# Fitting a Minibinder to Dynein Light Chain

How does a small protein take hold of the exposed edges of a β-sheet? It has to satisfy backbone hydrogen bonds while fitting its side chains among hydrophobic patches and charges of both signs. That is the problem posed by our target, a bilaterian dynein light chain, and we approach it with a 69-residue minibinder. Nothing here comes from experiment: every structure and every effect on binding is a computed prediction.

Target sequence: MTDRKAVIKNADMSEDMQQDAVDCATQAMEKYNIEKDIAAYIKKEFDKKYNPTWRCIVGRNFGSYVTHETKHFIYFYLGQVAILLFKSG

Starting binder: PKVQELYVALDAFDEDRIYLSSDNGKIERYTDEDGNLVIVDYDDDGEKVTVTFDKEEKSMTVTIEELEQ

Computed backbone of the complex, before any changes:
């Protein structure tokens, strides 16, 4: 079930929130194969749990380094899928 | 207006495989005059999220703006 490797590249959020992001992405990838649907699932779950407004960008192999001005974000890989999740508001 | 930025250095990317979440599904996706991919989402709450890829610098920039009417 969890055969994908999670690698957190950069984060500015509590460790509990970081684990929630990885878990949420894992659940999304169990339900969906398309990056568009994965991004939507993660964003919606974080809006519910941590209040709006979250944004999520999902892609493959798109980066190794992130800098930011937002307060809450995480950039991580789950397998070959790159996920950038951040709050704008 | 409030503006926030994130900068991502790219190793490689497949522009056909990169997606930004959207509450209303109203996403614009186009190539600018320099040949760079741009993805724009206009939130119902008046925020504009712009993702710009720069092929020459191998970077992705995310800009979040609050729009006024």
């Amino acid at each position: 079930m969890t055969d994908r490797k999670a690698v957190i590249k950069n984060a500015d959020m509590s460790e509990d929130m970081q684990q929630d992001a990885v878990d949420c992405a894992t659940q999304a990838m169990e339900k969906y194969n398309i990056e568009k649907d994965i991004a939507a699932y993660i964003k919606k779950e974080f809006d519910k749990k941590y209040n709006p407004t979250w944004r999520c960008i999902v892609g493959r192999n798109f980066g190794s380094y992130v800098t930011h001005e937002t307060k809450h974000f995480i950039y991580f890989y789950l397998g070959q899928v790159a996920i950038l999740l951040f709050k704008s508001g | 207006p409030k503006v926030q930025e994130l900068y991502v250095a790219l190793d490689a990317f497949d522009e056909d495989r990169i997606y930004l979440s959207s509450d209303n599904g109203k996403i614009e996706r186009y190539t600018d005059e320099d040949g760079n991919l741009v993805i724009v989402d206009y939130d119902d709450d008046g925020e504009k999220v712009t993702v710009t890829f720069d092929k020459e610098e191998k970077s992705m920039t995310v800009t979040i703006e609050e729009l006024e009417q």

Mutations are always in the binder, and each mutant is built on the best design so far, which we call the template.

## 1. Positions 9, 10, 19 and 23

We begin with isoleucine in place of both Ala9 and Leu10, tryptophan in place of Tyr19 and asparagine in place of Asp23. Predicted binding is about the same, so the template stays. Both isoleucines and the tryptophan inherit the old contacts, while Asn23 trades a salt bridge with target Lys43 for a hydrogen bond.

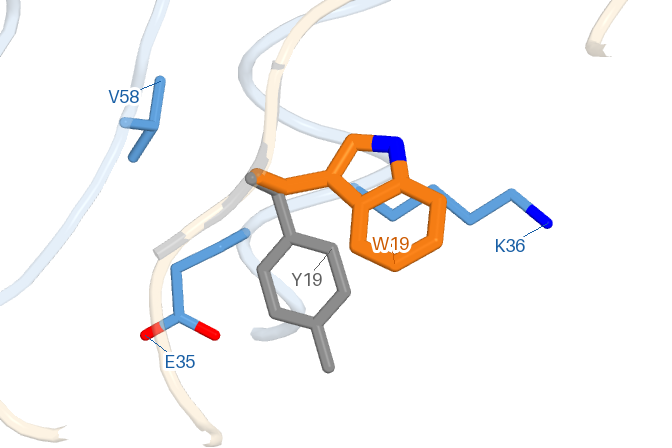
Tryptophan in place of Tyr19 beside target Glu35, Lys36 and Val58, with the old side chain gray, the new one orange and target residues blue. Each close-up shows one of several predicted models, with close polar atoms joined by dashes; the text goes by what most predictions agree on, which may be fewer bonds.

## 2. Positions 6, 12, 14 and 23

With isoleucine in place of both Leu6 and Ala12, asparagine in place of Asp14 and glycine in place of Asp23, the mutant is predicted to bind worse. Ile6 extends its packing beyond target His68 and Phe86 to Thr70, Phe73 and Leu84. However, position 12 loses its backbone hydrogen bond to target Phe62, and position 23 its salt bridge. Those losses may outweigh the packing.

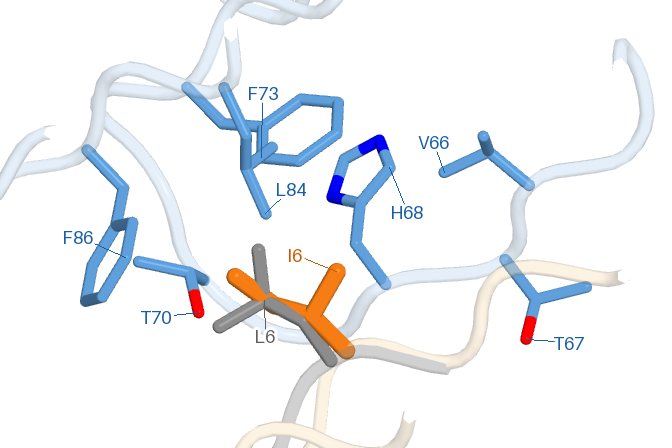
Isoleucine in place of Leu6, among target His68, Thr70, Phe73, Leu84 and Phe86.

## 3. Position 4

Glutamate in place of Gln4 leaves predicted binding essentially unchanged. Either side chain only grazes the target, so the added charge probably has little to act on.

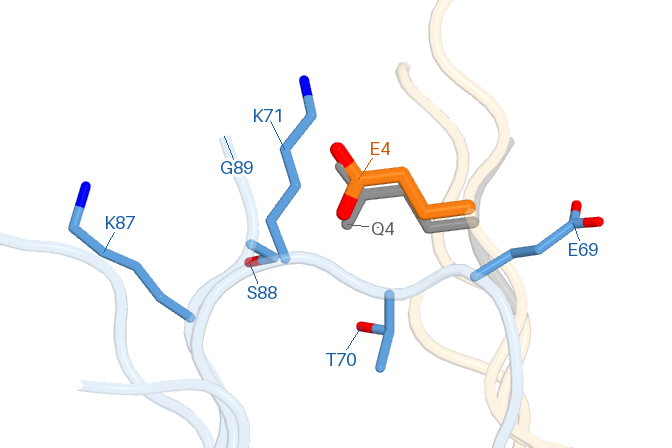
Glutamate in place of Gln4, near target Glu69, Lys71, Lys87 and Ser88.

## 4. Positions 6, 10, 11 and 62

Now take serine in place of Leu6, tyrosine in place of Leu10, asparagine in place of Asp11 and tryptophan in place of Val62. This mutant is predicted to bind far worse, with no reliable placement on the target. Binder Leu6 and Val62 normally rest against target Phe86, so shrinking one and enlarging the other may spoil that fit.

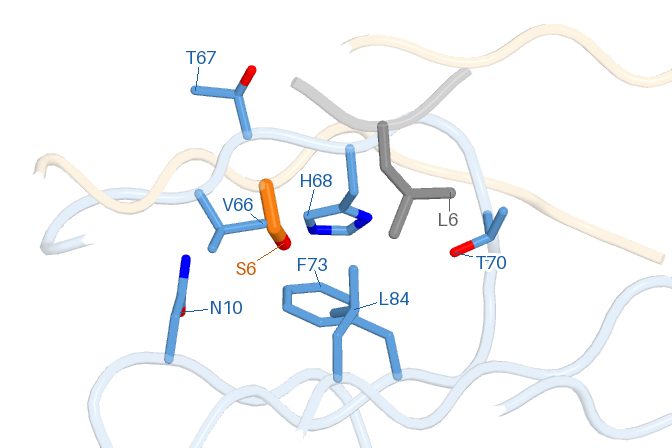
Serine in place of Leu6, overlaid on the template's pose near target His68, Phe73 and Leu84.

## 5. Positions 3, 9, 12 and 17

Isoleucine in place of Val3, histidine in place of Ala9, leucine in place of Ala12 and serine in place of Arg17 together make little predicted difference. Positions 9 and 12 lose backbone hydrogen bonds. Ser17 gives up a salt bridge to target Glu35, but escapes the like charge of target Arg60 and bonds to its backbone, which may compensate.

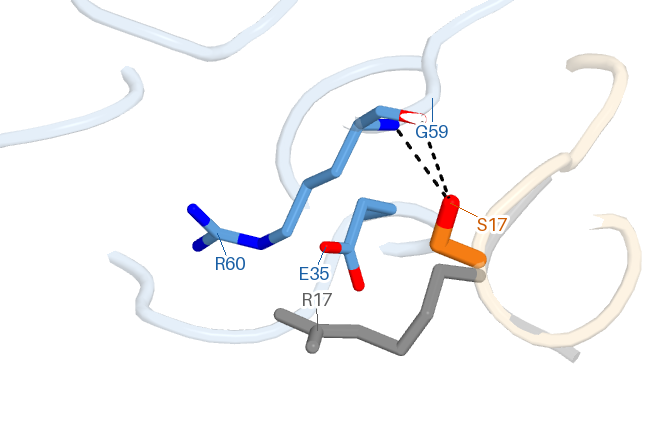
Serine in place of Arg17, with target Glu35, Gly59 and Arg60.

## 6. Positions 12, 17, 21 and 23

Here we have methionine in place of Ala12, lysine in place of Arg17, leucine in place of Ser21 and glutamate in place of Asp23. Predicted binding is far worse, and no convincing complex emerges. The template's Ser21 nestles against target Ala39 and Lys43 while hydrogen-bonding to the backbone of target Cys56. Leucine lacks the hydroxyl and may be too large, though it is not tested alone.

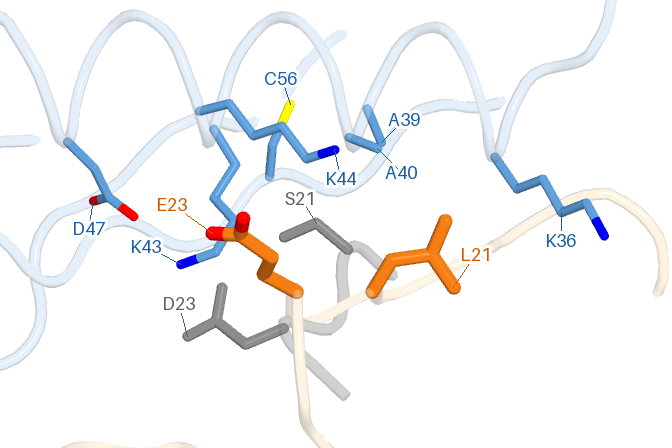
Leucine in place of Ser21 and glutamate in place of Asp23, near target Ala39, Lys43, Asp47 and Cys56.

## 7. Position 12

With serine in place of Ala12, the mutant is predicted to bind about as well as the template. The backbone hydrogen bond to target Phe62 disappears, suggesting that this bond alone is dispensable here.

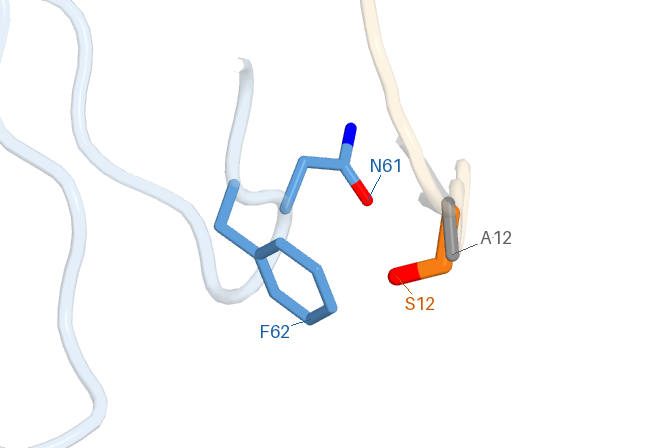
Serine in place of Ala12, beside target Asn61 and Phe62.

## 8. Positions 10, 12, 21 and 23

Next come valine in place of Leu10, glutamine in place of Ala12 and tyrosine in place of both Ser21 and Asp23. The mutant is predicted to bind far worse, and its position is too uncertain to read contacts. Crowding at binder position 21 is again a plausible, unproven cause.

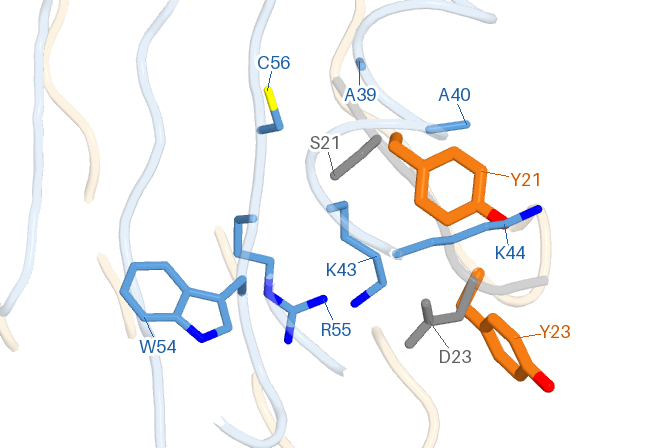
Tyrosine in place of Ser21 and Asp23, near target Ala39, Lys43 and Cys56.

## 9. Positions 3, 6, 18 and 19

Consider threonine in place of Val3, isoleucine in place of Leu6, valine in place of Ile18 and serine in place of Tyr19. This mutant is predicted to bind better and becomes the template.

Ile6 again adds target Thr70, Phe73 and Leu84 to its neighbors, this time with binder Ala12 and Asp23 intact. Val18 picks up target Gly59, Ser19 preserves the tyrosine's contacts, and Thr3 only brushes the surface. Binder Gln4 also gains a hydrogen bond to the backbone of target Glu69. Fuller hydrophobic packing is an attractive explanation, but this mutant cannot apportion the credit.

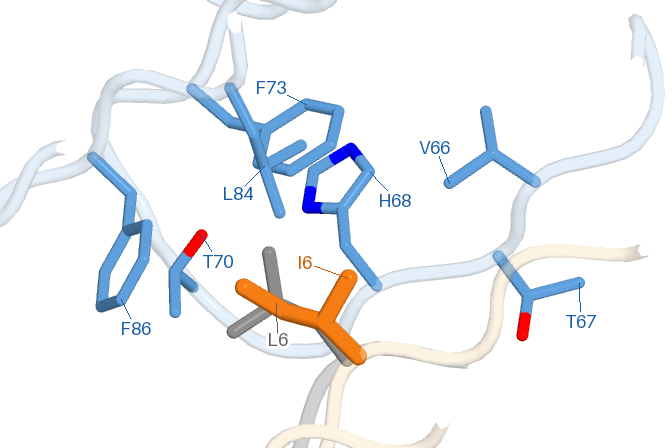
Isoleucine in place of Leu6, with target His68, Thr70, Phe73, Leu84 and Phe86.

## 10. Position 5

Tyrosine in place of Glu5 gives a mutant predicted to bind better, and we carry it forward as the template. The glutamate sits close to target Glu69, acid beside acid. Tyrosine keeps the backbone hydrogen bonds and lies against that residue, probably replacing repulsion with useful packing. Elsewhere, binder Asp44 takes over from Asp41 and Asp43 in pairing with target Arg55.

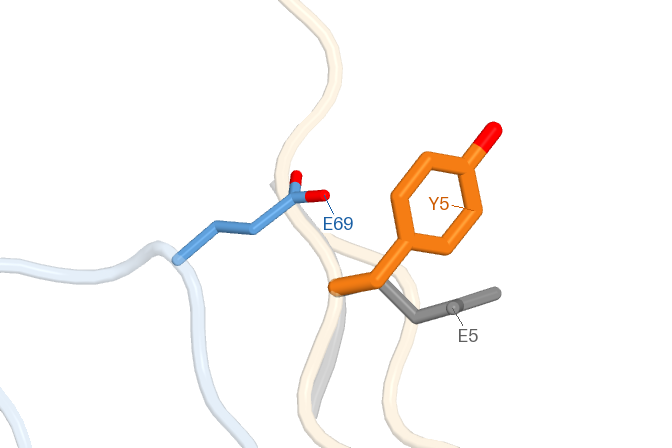
Tyrosine in place of Glu5, beside target Glu69.

## 11. Position 11

With lysine in place of Asp11, predicted binding is worse. The residue's backbone hydrogen bond shifts from target Phe62 to Asn61, and binder Arg17 loses its backbone pairing with target Arg60. Reversing the charge seems to unsettle this loop.

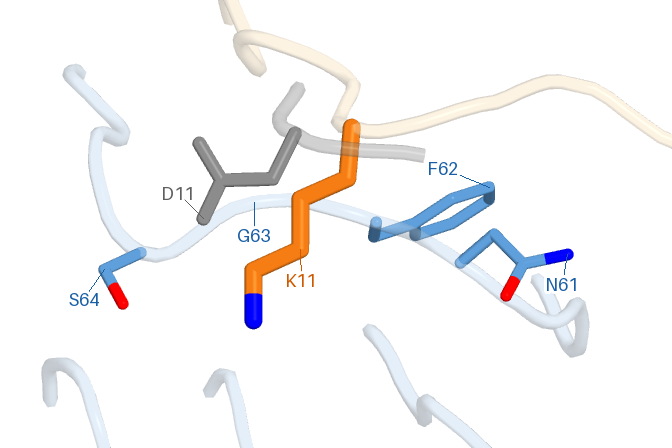
Lysine in place of Asp11, along target Asn61, Phe62, Gly63 and Ser64.

## 12. Positions 4, 12, 19 and 45

This mutant carries histidine in place of Gln4, tyrosine in place of Ala12, glutamate in place of Ser19 and threonine in place of Asp45. It is predicted to bind worse. In that order, the positions lose hydrogen bonds to target Glu69, Phe62, Lys36 and Thr53. New contacts, including a bond from Thr45 to target Arg55, apparently fall short of compensating.

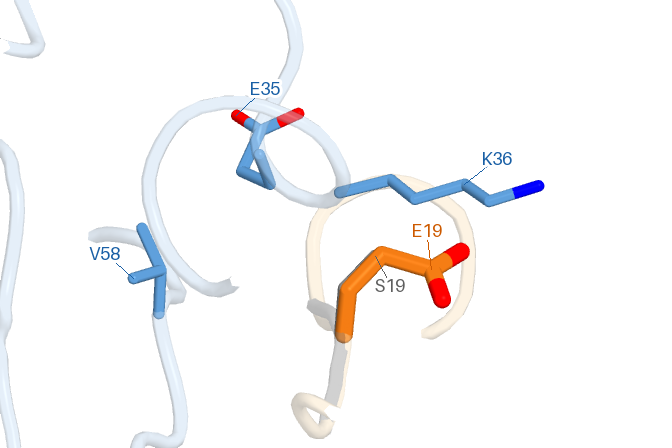
Glutamate in place of Ser19, with target Glu35, Lys36 and Val58.

## 13. Positions 9, 12, 45 and 47

Glutamate in place of Ala9, serine in place of Ala12, lysine in place of Asp45 and valine in place of Glu47 make predicted binding worse. Glu9 and Ser12 still pair with the target's backbone. Lys45, however, drops the hydrogen bond to target Thr53, and Val47 forfeits polar links to target Arg55 and Ser88. Removing acids near that arginine may be the cost.

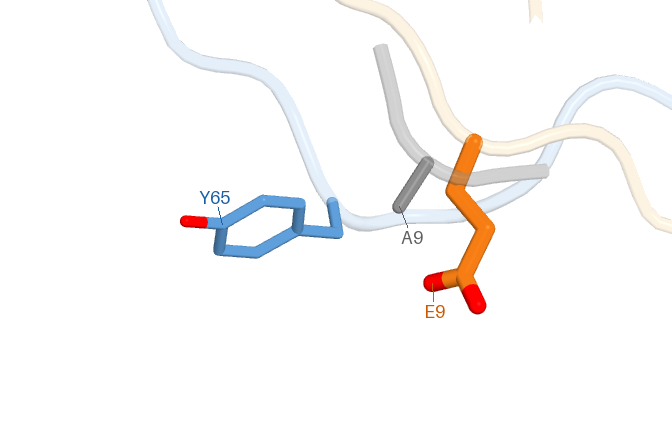
Glutamate in place of Ala9, beside target Tyr65.

## 14. Position 4

We return to glutamate in place of Gln4, and on this template it is predicted to bind worse. Glutamine's amide now donates a hydrogen bond to the backbone of target Glu69, which a carboxylate cannot do. Mutant 3 has no such bond to lose, which likely explains why the same mutation is harmless there.

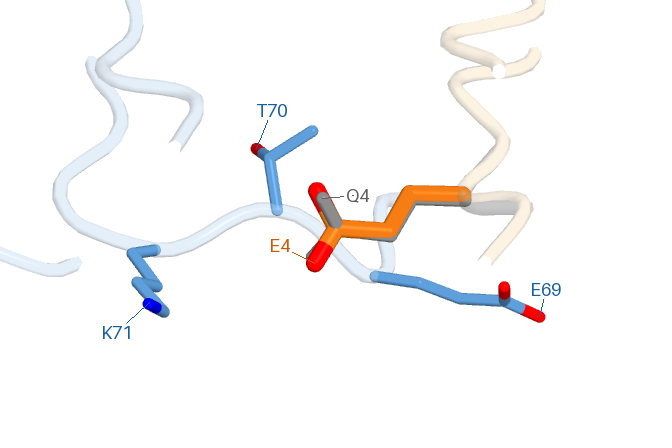
Glutamate in place of Gln4, near target Glu69, Thr70 and Lys71.

## 15. Positions 4, 5, 12 and 19

Combine glutamate in place of Gln4, isoleucine in place of Tyr5, serine in place of Ala12 and phenylalanine in place of Ser19, and the mutant is predicted to bind worse. Contact with target Glu69 thins, and Phe19 lacks serine's bond to the backbone of target Lys36. Glu4, unfavorable alone, could account for much of this.

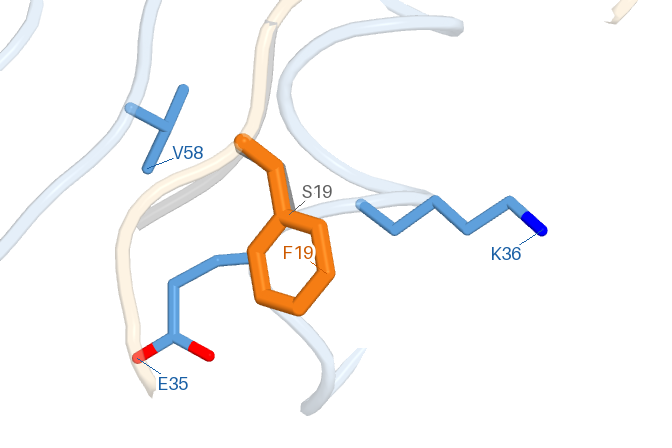
Phenylalanine in place of Ser19, with target Glu35, Lys36 and Val58.

## 16. Position 19

With arginine in place of Ser19, the mutant is predicted to bind far worse. Backbone pairing with target Val58 survives, but the hydrogen bond to target Lys36 goes, as does binder Arg17's backbone bond to target Arg60. Since tyrosine and tryptophan are accommodated here earlier, positive charge beside that lysine may matter more than bulk.

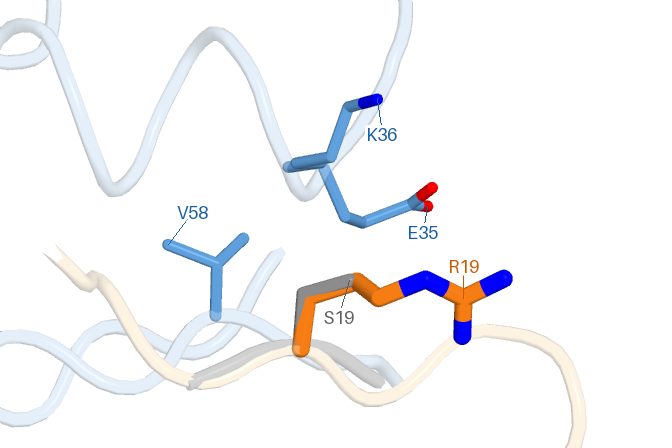
Arginine in place of Ser19, with target Glu35, Lys36 and Val58.

## 17. Positions 4, 6, 44 and 64

Now we have glutamate in place of Gln4, phenylalanine in place of Ile6, tyrosine in place of Asp44 and asparagine in place of Ile64. Predicted binding is far worse. Phe6 reaches the same neighbors as isoleucine, but Glu4 loses its hydrogen bond, Tyr44 lets go of target Arg55, and Asn64 leaves target Phe86. The damage may be cumulative.

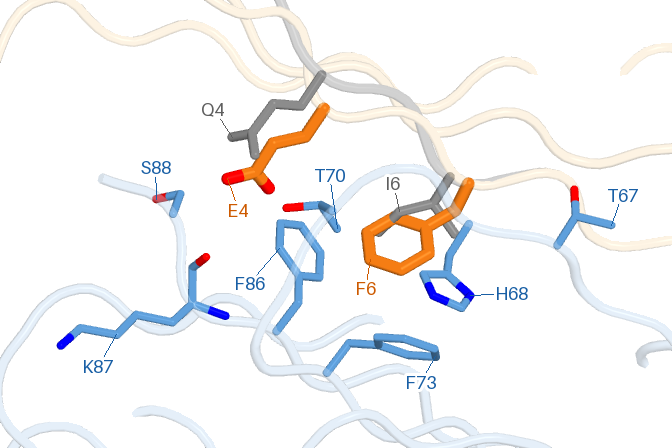
Phenylalanine in place of Ile6 and glutamate in place of Gln4, near target His68, Thr70, Phe73 and Phe86.

## 18. Positions 7, 14, 23 and 60

Glutamate in place of both Tyr7 and Asp14, histidine in place of Asp23 and tryptophan in place of Met60 yield a mutant predicted to bind far worse. Without a trustworthy complex, the cause stays open. Candidates include removing the ring that meets target Tyr65 and the acid that pairs with target Lys43.

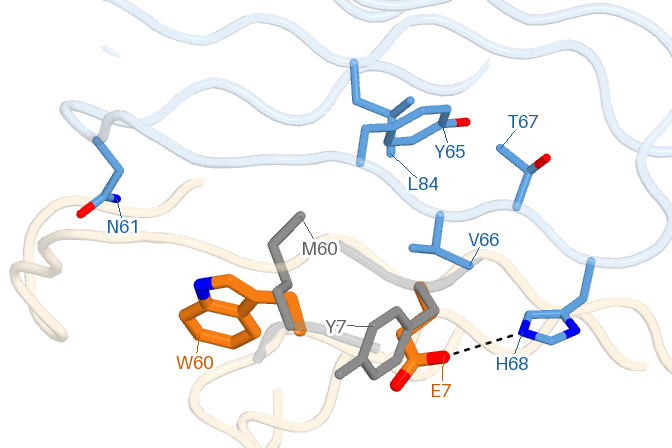
Glutamate in place of Tyr7 and tryptophan in place of Met60, near target Asn61, Tyr65, Thr67 and Leu84.

## 19. Position 6

Leucine in place of Ile6 makes predicted binding far worse. It retains target His68, Thr70 and Phe86 but loses Phe73 and Leu84, while binder Gln4 and Tyr5 shed hydrogen bonds to target Glu69. These side chains are isomers, so shape is the likely cause: isoleucine's branching appears to fill the pocket and seat the surrounding strand. That supports a role for Ile6 in mutant 9.

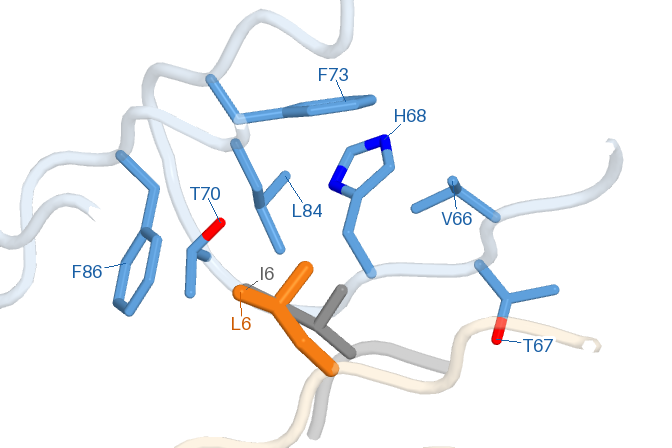
Leucine in place of Ile6, among target His68, Thr70, Phe73, Leu84 and Phe86.

## What this target asks of a binder

The best design is mutant 10, with Thr3, Tyr5, Ile6, Val18 and Ser19 as its changes. It is predicted to bind far better than the start, although confidence in its modelled interface is moderate.

Final binder: PKTQYIYVALDAFDEDRVSLSSDNGKIERYTDEDGNLVIVDYDDDGEKVTVTFDKEEKSMTVTIEELEQ

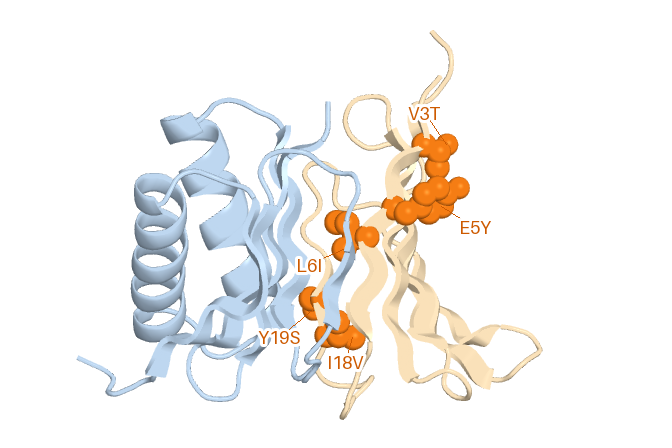
The final complex, with the target pale blue, the binder pale orange and side chains that differ from the start as orange spheres.

The predictions favor two binder strands that pair with the target's backbone, one along target Tyr65 to Glu69 and the other around target Val58. On the first, they favor a hydrogen-bond donor at position 4, tyrosine over an acid at position 5, and especially isoleucine at position 6, reaching target Phe73 and Leu84. On the second strand and its adjoining loop, small hydroxyl side chains at 19 and 21 appear well suited, though the evidence for 21 comes only from combined mutations.

Around these strands, the favored design keeps Asp11 in its loop, acids at 23, 44 and 47 facing target Lys43 and Arg55, and aliphatic residues at 20, 62 and 64 over target Ile57 and Phe86. The predictions argue tentatively against bulk at binder position 21, and directly against glutamate at 4 once the first strand is seated, lysine at 11, leucine at 6 and arginine at 19.